Engineer: The target is a Sel1 repeat family protein from Burkholderiales: MPPKRSLAVLIILATLGAGAQALEPNPKLREIAAADQQDRAGPIEGIDYTQLAGRDAERRIQVRRLLEQGEVRAAEDYFYAALVFQHGETVEDFKLAFSLVSIAAALRPERPGPKAAACSAWDRLLLRSGKPQWYGTQFERSAKTGKMELSAVDESAVTDGDRKACGLPTLQESRDGAGQLK

The starting nanobody, numbered sequentially like the target, is: QLQLQESGPGLVKPSETLSLTCTVSGGSVSNKLYFWGWIRQPPGKGLEWIGDIYGGDNTFYNPSLENRVTISVDTSKNQFSLKLSSVTAADTAVYYCARRVLVPSGLPGYDVRGQGTLVTVSS

Here is the predicted structure of the unmutated complex.
Amino acid sequence: MPPKRSLAVLIILATLGAGAQALEPNPKLREIAAADQQDRAGPIEGIDYTQLAGRDAERRIQVRRLLEQGEVRAAEDYFYAALVFQHGETVEDFKLAFSLVSIAAALRPERPGPKAAACSAWDRLLLRSGKPQWYGTQFERSAKTGKMELSAVDESAVTDGDRKACGLPTLQESRDGAGQLK
Amino acid sequence: QLQLQESGPGLVKPSETLSLTCTVSGGSVSNKLYFWGWIRQPPGKGLEWIGDIYGGDNTFYNPSLENRVTISVDTSKNQFSLKLSSVTAADTAVYYCARRVLVPSGLPGYDVRGQGTLVTVSS
Repeated sequence: MPPKRSLAVLIILATLGAGAQALEPNPKLREIAAADQQDRAGPIEGIDYTQLAGRDAERRIQVRRLLEQGEVRAAEDYFYAALVFQHGETVEDFKLAFSLVSIAAALRPERPGPKAAACSAWDRLLLRSGKPQWYGTQFERSAKTGKMELSAVDESAVTDGDRKACGLPTLQESRDGAGQLK
Repeated sequence: QLQLQESGPGLVKPSETLSLTCTVSGGSVSNKLYFWGWIRQPPGKGLEWIGDIYGGDNTFYNPSLENRVTISVDTSKNQFSLKLSSVTAADTAVYYCARRVLVPSGLPGYDVRGQGTLVTVSS
């Protein structure tokens, strides 16, 4: 009679409660992420960035509480939470965005998008930490020319094979495409 | 001049799949530094973001729709498309395709939009 093996199985199943059944996304987190994206559905010229920054800050507060309460569990929850912190203002926000989206990518490696989002979040974290980006996902408007260009890149950090593994274009393709941005 | 034009059926039955195509002219859907996206406006409501595709097959979907949405690119036809499965009357809207500018500061919006196409979900 293996009661300890039965208890160990129950403990494992309790700690992995989502493994046998797909977790449903947290409804509150889904609502927060939808509000984040709806604020950005309009044309660039029509966005009130002061109001947007205020709503983004409130959403970050709400998501931090969900994290602290253990309410971010499904792969989709991690992606939604990362989206909110990707629209943050501090290095800590961008560290959290990168960490959360990396978990989302690991939990659902078959889903399109999370890998590219993780590599993009890494680039934003680097730039906001005063370091050149790796993957070529971040752009800035040149004060000199008024045109969009790639922000500074550490060209030795990753290869184009690494960029392709994230689902991203080659560095040269990203540079060529920057000239097409308004 | 870059132009986007939606096409597809204007009437879709409940529980079926809504399928729309956006044809890009005066530019290239292969420009991987743009996000190619879909938004919609239900009757009497504001714009709702559906999703974007970036880098060929990297997608970001509205969390409320993500289980029902697929966005894809056909570079040979210079098109991108939307499929929304299991539609209901709540999916009745004017659908727009759009090009989103990748903004390094993280404050995205769109810079080009199609004229829109009404899709009605009705038996």

Analyst: The structures here are modelled, and every effect on binding is a prediction from them rather than a measurement.

Engineer: The first candidate changes the binder's CDR3: P to F at position 104 and G to L at 109. P104 rests against target F139, E140 and M148, while G109 grazes the stretch around target I44. Does the pair undermine what the starting design does well?

Analyst: No, it keeps pace in the predictions. F104 enters a largely hydrophobic pocket formed by target F79, A82, L83, Q86, V101, A117 and A121. But the binder shifts, losing contacts with target P169 and R40, which may offset that gain. The start remains the current lead.

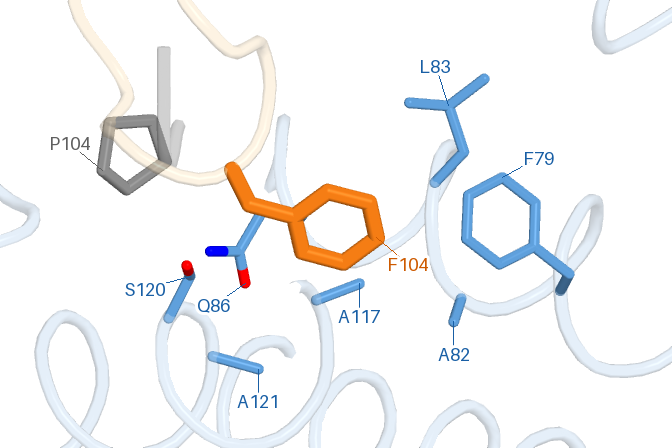
P to F at position 104 near target F79, L83 and Q86, with the old binder overlaid on the new pose, the old side chain gray, the new one orange and target residues blue. These views use one predicted model apiece and draw its polar contacts as dashes; the text goes by what most predictions agree on, which may be fewer bonds.

Engineer: Next come N to H at position 31, K to R at 32, V to E at 103 and G to W at 109. Only K32 makes much contact, with target P169. These would impair recognition. True?

Analyst: Not true; predicted recognition stays steady, and the lead is unchanged. R32 lies against target P112 and G167, and E103's backbone hydrogen-bonds to target R124. H31 and W109 stay peripheral, so the contacts seem to rearrange without net benefit.

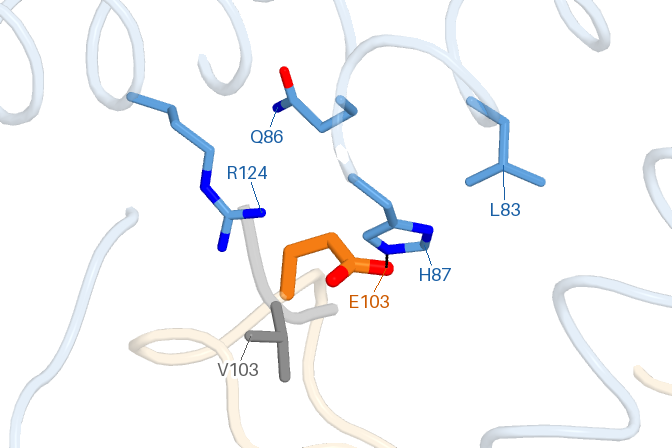
V to E at position 103 near target H87 and R124, with the old binder overlaid on the new pose.

Engineer: Binder Y110 covers target A41, G42 and P43 and forms a backbone hydrogen bond with I44. Does Y to W at position 110 do anything to binding?

Analyst: Not really; it is predicted to be neutral and isn't kept. Tryptophan contacts target A41 and G42 and hydrogen-bonds to their backbone, so one aromatic apparently substitutes for another.

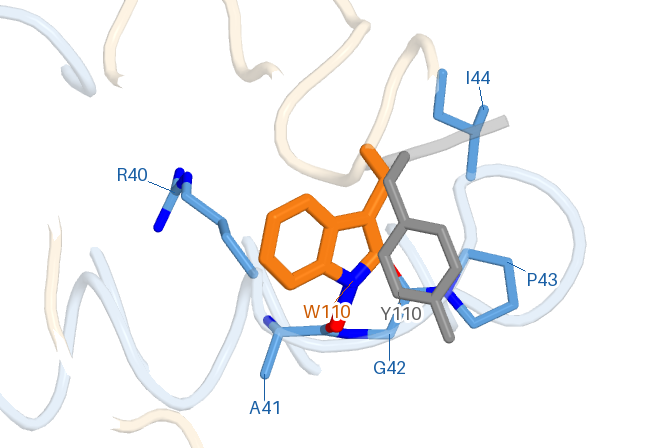
Y to W at position 110 beside target A41, G42 and P43.

Engineer: Binder D111 only brushes target K182. With D to T at position 111, does binding match, exceed or fall short of the current lead's?

Analyst: It is computed to match it, so the lead stands. Threonine just skims target I44, suggesting that little depends on this charge.

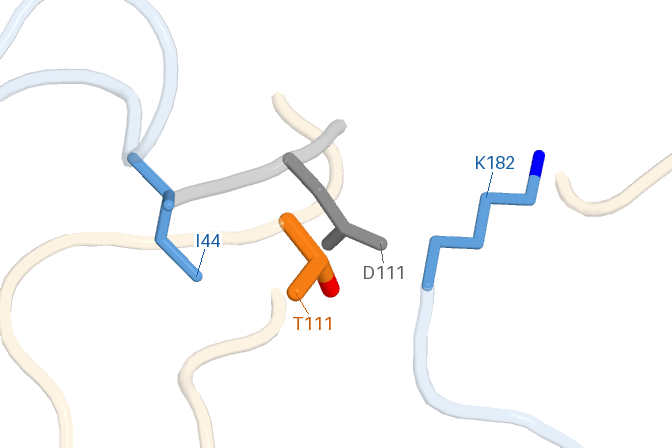
D to T at position 111 with target I44 and K182.

Engineer: Take D to Y at position 57, R to S at 99, L to I at 107 and Y to E at 110. D57 grazes target P112, R99 sits near the like-charged target K182, L107 meets target Y49, and Y110 covers target A41 to P43. Does this undermine the lead's binding?

Analyst: Yes, the predicted loss is large. No reliable pose emerges, so contacts can't explain it. Replacing an aromatic ring with a charge could cost packing, but no mutation can be singled out.

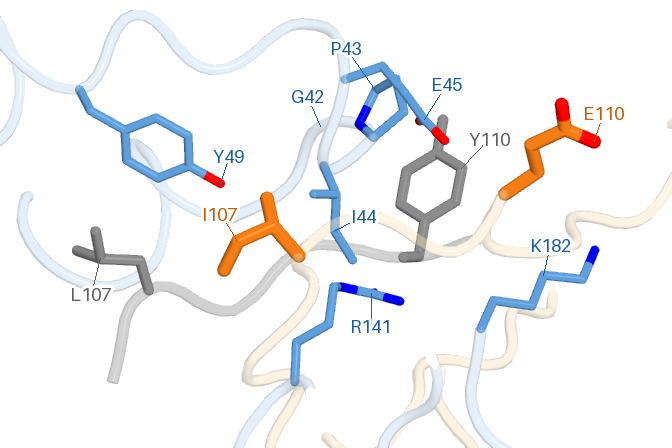
Y to E at position 110 and L to I at 107, overlaid on the earlier pose near target P43, I44 and Y49.

Engineer: Binder L102 leans on target F139. L to I at position 102 would impair recognition. True?

Analyst: Not true; modelled recognition holds steady, and the lead stays. Isoleucine only grazes target T137 and M148, so leucine's contact with F139 seems dispensable.

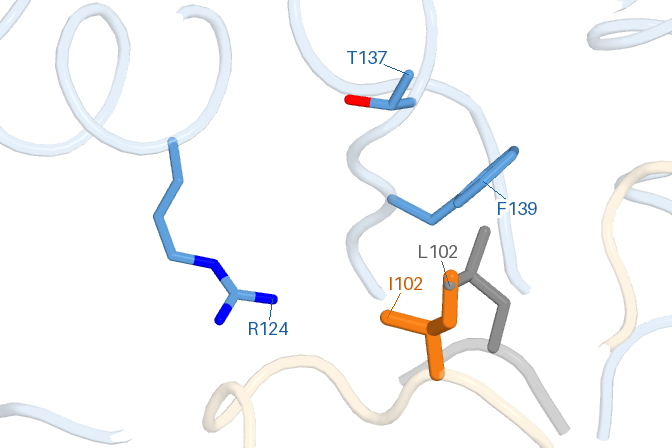
L to I at position 102 near target T137 and F139.

Engineer: Binder N31 lightly touches target G177 and Q180, as D57 does target P112. Do N to D at position 31 and D to K at 57 affect binding at all?

Analyst: Yes, they are predicted to weaken it greatly, leaving no dependable pose. Both alter charge, so electrostatics may be involved, but the faint original contacts don't explain the loss.

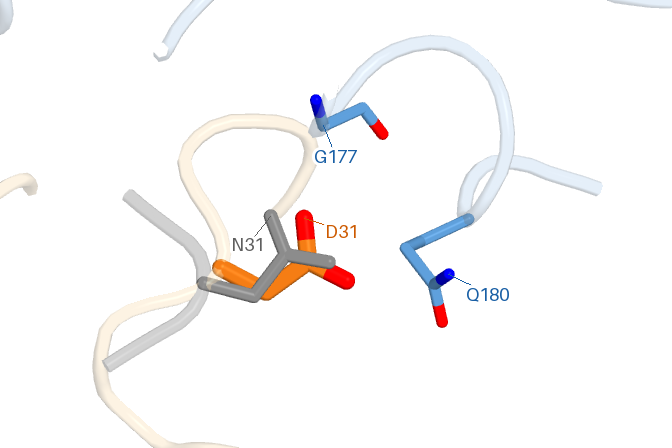
N to D at position 31, overlaid on the earlier pose near target G177 and Q180.

Engineer: Now V to P at position 103 with P to F at 104. V103 skims target I44 and R124, and P104 rests on target F139, E140 and M148. Does this retain, exceed or fall short of the lead's binding?

Analyst: It far exceeds it in the predictions and becomes the current lead. F104 fills the pocket around target F79 and L83, with backbone hydrogen bonds to Q86 and Q138. P103's backbone bonds to target H87, and binder V101 and L107 take over target F139. The same phenylalanine brings no net gain in the first candidate, so context matters: proline may brace the loop, or leucine at 109 may carry a cost.

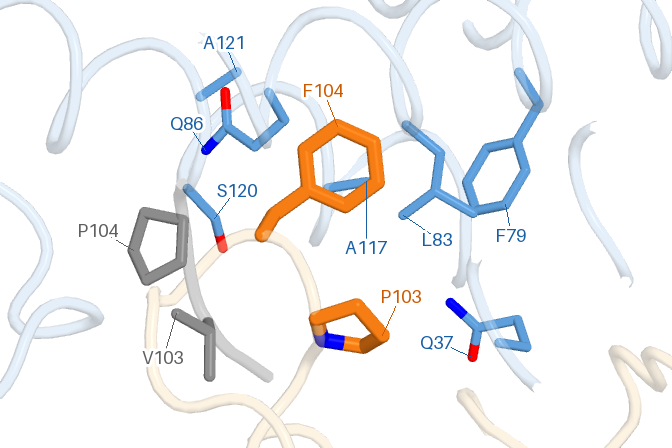
V to P at position 103 and P to F at 104 near target F79, L83 and Q86, with the old binder overlaid on the new pose.

Engineer: In this lead, L102 barely reaches target A116 and S120. Does L to N at position 102 undermine what already works?

Analyst: No, it builds on it, with a large predicted gain, and is carried forward. N102 touches the same residues just as lightly, while binder Y34 gains a hydrogen bond to target Q180 and binder D111 meets target K182. A polar amide may suit the serine's surroundings better, though the local contacts don't explain so large an effect.

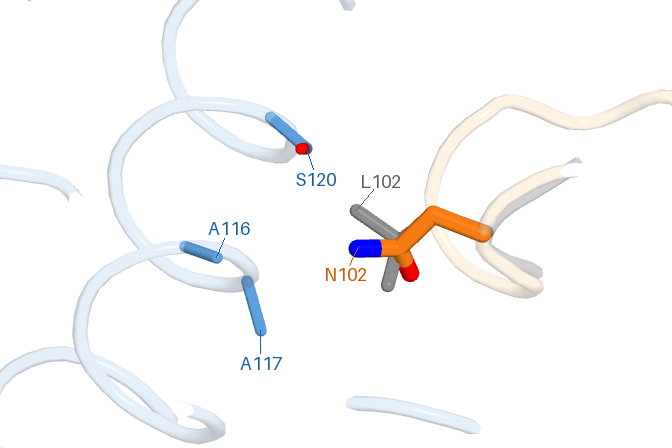
L to N at position 102 beside target A116, A117 and S120.

Engineer: Consider Y to A at position 34, R to Y at 99, F to Y at 104 and Y to F at 110. Y34 engages target G177, Q180 and L181, and R99 bonds to Q180's backbone. F104 fills the pocket, and Y110 rests on target A41. These would impair recognition. True?

Analyst: True, predicted recognition suffers badly. Binder A34 has no stable contact, although Y99 meets target L181 and F110 covers target A41 to P43. Y104 still fits, adding hydrogen bonds to the backbone of target F79 and L83. Losing Y34's ring or burying a hydroxyl could each contribute.

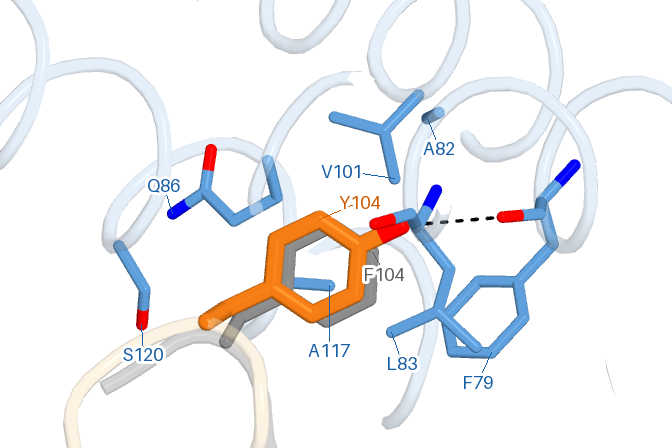
F to Y at position 104 among target F79, L83 and V101.

Engineer: What about L to F at position 107 and Y to I at 110? L107 contacts target F139 and M148, and Y110's backbone bonds to target G42 and I44. Is binding above, below or level with the lead's?

Analyst: It is expected to fall below it. F107 trades target F139 for I44, I110 loses the backbone bond to I44, and binder Y34 loses its bond to target Q180. The new shapes may seat the loop less well.

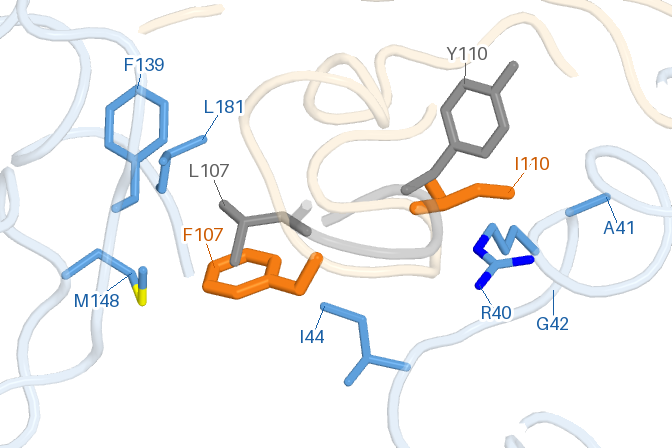
L to F at position 107 and Y to I at 110 near target A41, I44, F139 and M148.

Engineer: Next are Y to I at position 54, N to S at 58, R to N at 99 and G to R at 106. Y54, N58 and G106 graze target G113, P112 and R124 respectively, and R99 bonds to target Q180. Does this undermine the lead?

Analyst: Yes, modelled binding drops sharply. I54, S58 and N99 make no lasting contact, the pose shifts, and binder Y34 loses its bonds to target G177 and Q180. R106 also brings bulk and positive charge near target R124, which may add to the cost.

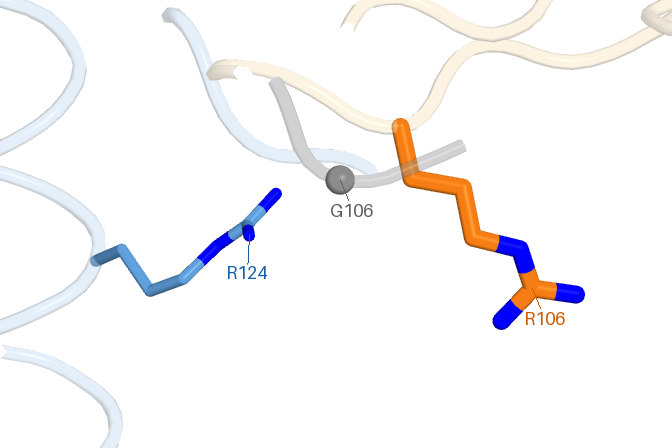
G to R at position 106 beside target R124.

Engineer: Take K to G at position 32, F to S at 35, N to I at 58 and P to F at 108. K32 lies on target P169, F35 has no steady partner, N58 skims target P112, and P108 meets target I47 and Y49. These would impair recognition. True?

Analyst: Not true; predicted recognition improves, making this the current lead. The pose shifts, and F108 nestles among target R40, I44, I47, Y49 and L52, while I58 meets target F79, Y80 and P114. G32 forms a backbone bond with target G167, and S35 still has no steady partner. Broader hydrophobic packing plausibly outweighs lost contacts with target G177, though no mutation is isolated.

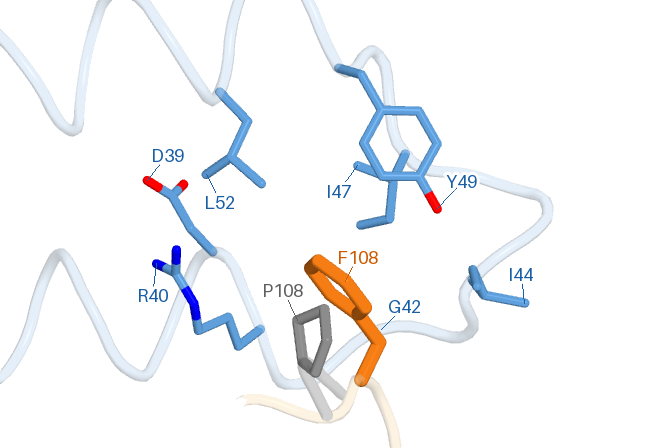
P to F at position 108 among target R40, I44, I47, Y49 and L52.

Engineer: Binder T59 hydrogen-bonds to target R30 and, through its backbone, to target Y80. Does T to Q at position 59 do anything to binding?

Analyst: Not really; it is computed to be neutral, and threonine stays. Glutamine loses both bonds and merely brushes Y80, so they may add little, perhaps because water can replace them.

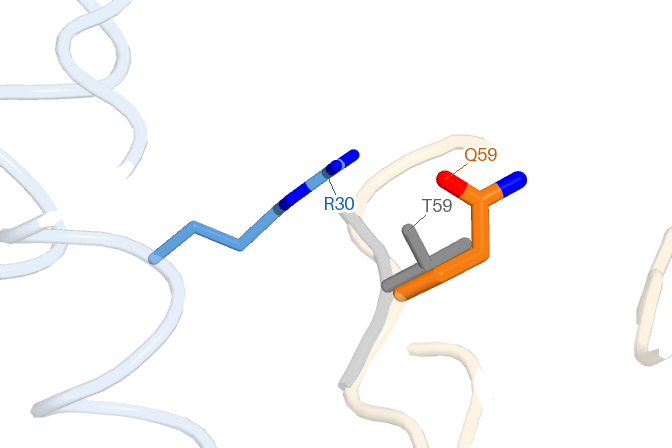
T to Q at position 59 beside target R30.

Engineer: Now F to N at position 104 and G to Q at 109. F104 occupies the pocket, and G109 makes backbone bonds with target R40 and G42. Does this retain, exceed or fall short of the lead's binding?

Analyst: It is predicted to fall short. N104 contacts only target Q86 and A117, and Q109 lies against target I44 without glycine's bonds. An underfilled pocket and a less adaptable backbone are both plausible causes.

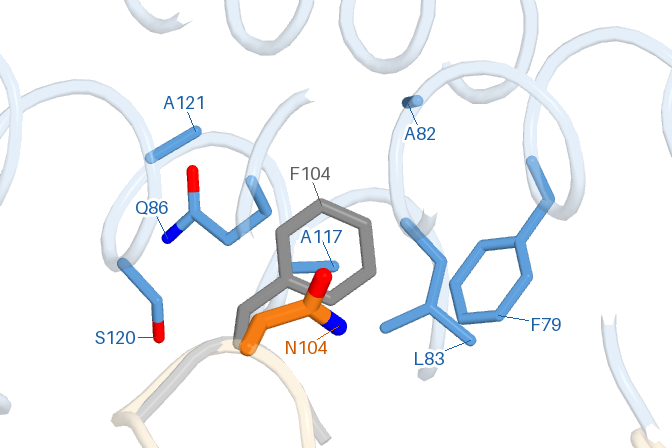
F to N at position 104 among target F79, L83, Q86 and A117.

Engineer: Binder V101 sits against target F139 and L181. Does V to P at position 101 undermine the lead?

Analyst: No, modelled binding keeps pace, and valine stays. Proline only grazes L181, but binder R100 gains contacts with target Q37, which may compensate.

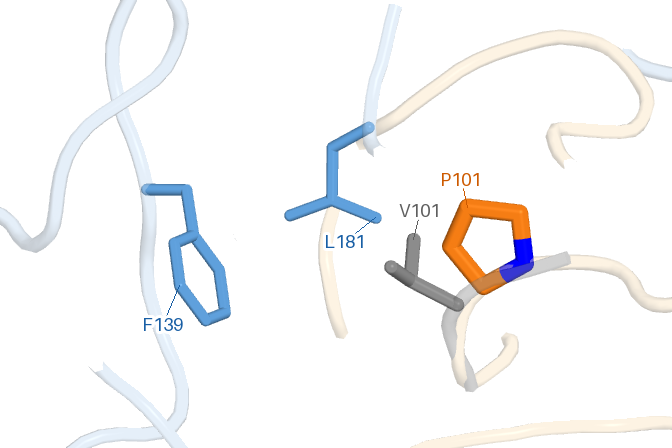
V to P at position 101 near target F139 and L181.

Engineer: Which design comes out best overall?

Analyst: The one carrying G32, S35, I58, N102, P103, F104 and F108, which is predicted to bind far better than the start: QLQLQESGPGLVKPSETLSLTCTVSGGSVSNGLYSWGWIRQPPGKGLEWIGDIYGGDITFYNPSLENRVTISVDTSKNQFSLKLSSVTAADTAVYYCARRVNPFSGLFGYDVRGQGTLVTVSS

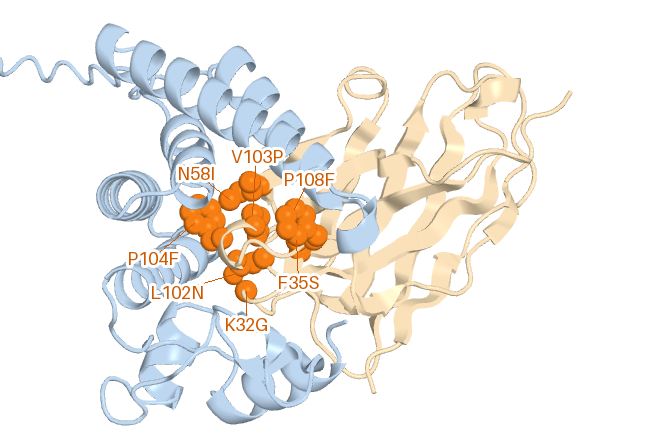
The whole final complex, with the target pale blue, the binder pale orange and side chains that differ from the start as orange spheres.

Engineer: What does this target want from a binder?

Analyst: The predictions favor a CDR3 with phenylalanine at 104 in the pocket around target F79 and L83, paired with proline at 103. They favor polar asparagine over leucine at 102, the only gain traced to a single mutation; in the final model it hydrogen-bonds to target S120. As part of a group, they also favor an aromatic at 108 against target I44, I47 and Y49, and a hydrophobic residue at 58 against target F79 and Y80. Leucine at 107, glycine at 109 and an aromatic at 110 round out the loop.

They disfavor combinations that put a small polar residue at 104, strip the ring from 34, place arginine at 106, or replace binder D57 or R99, though each of those warnings rests on several mutations made together.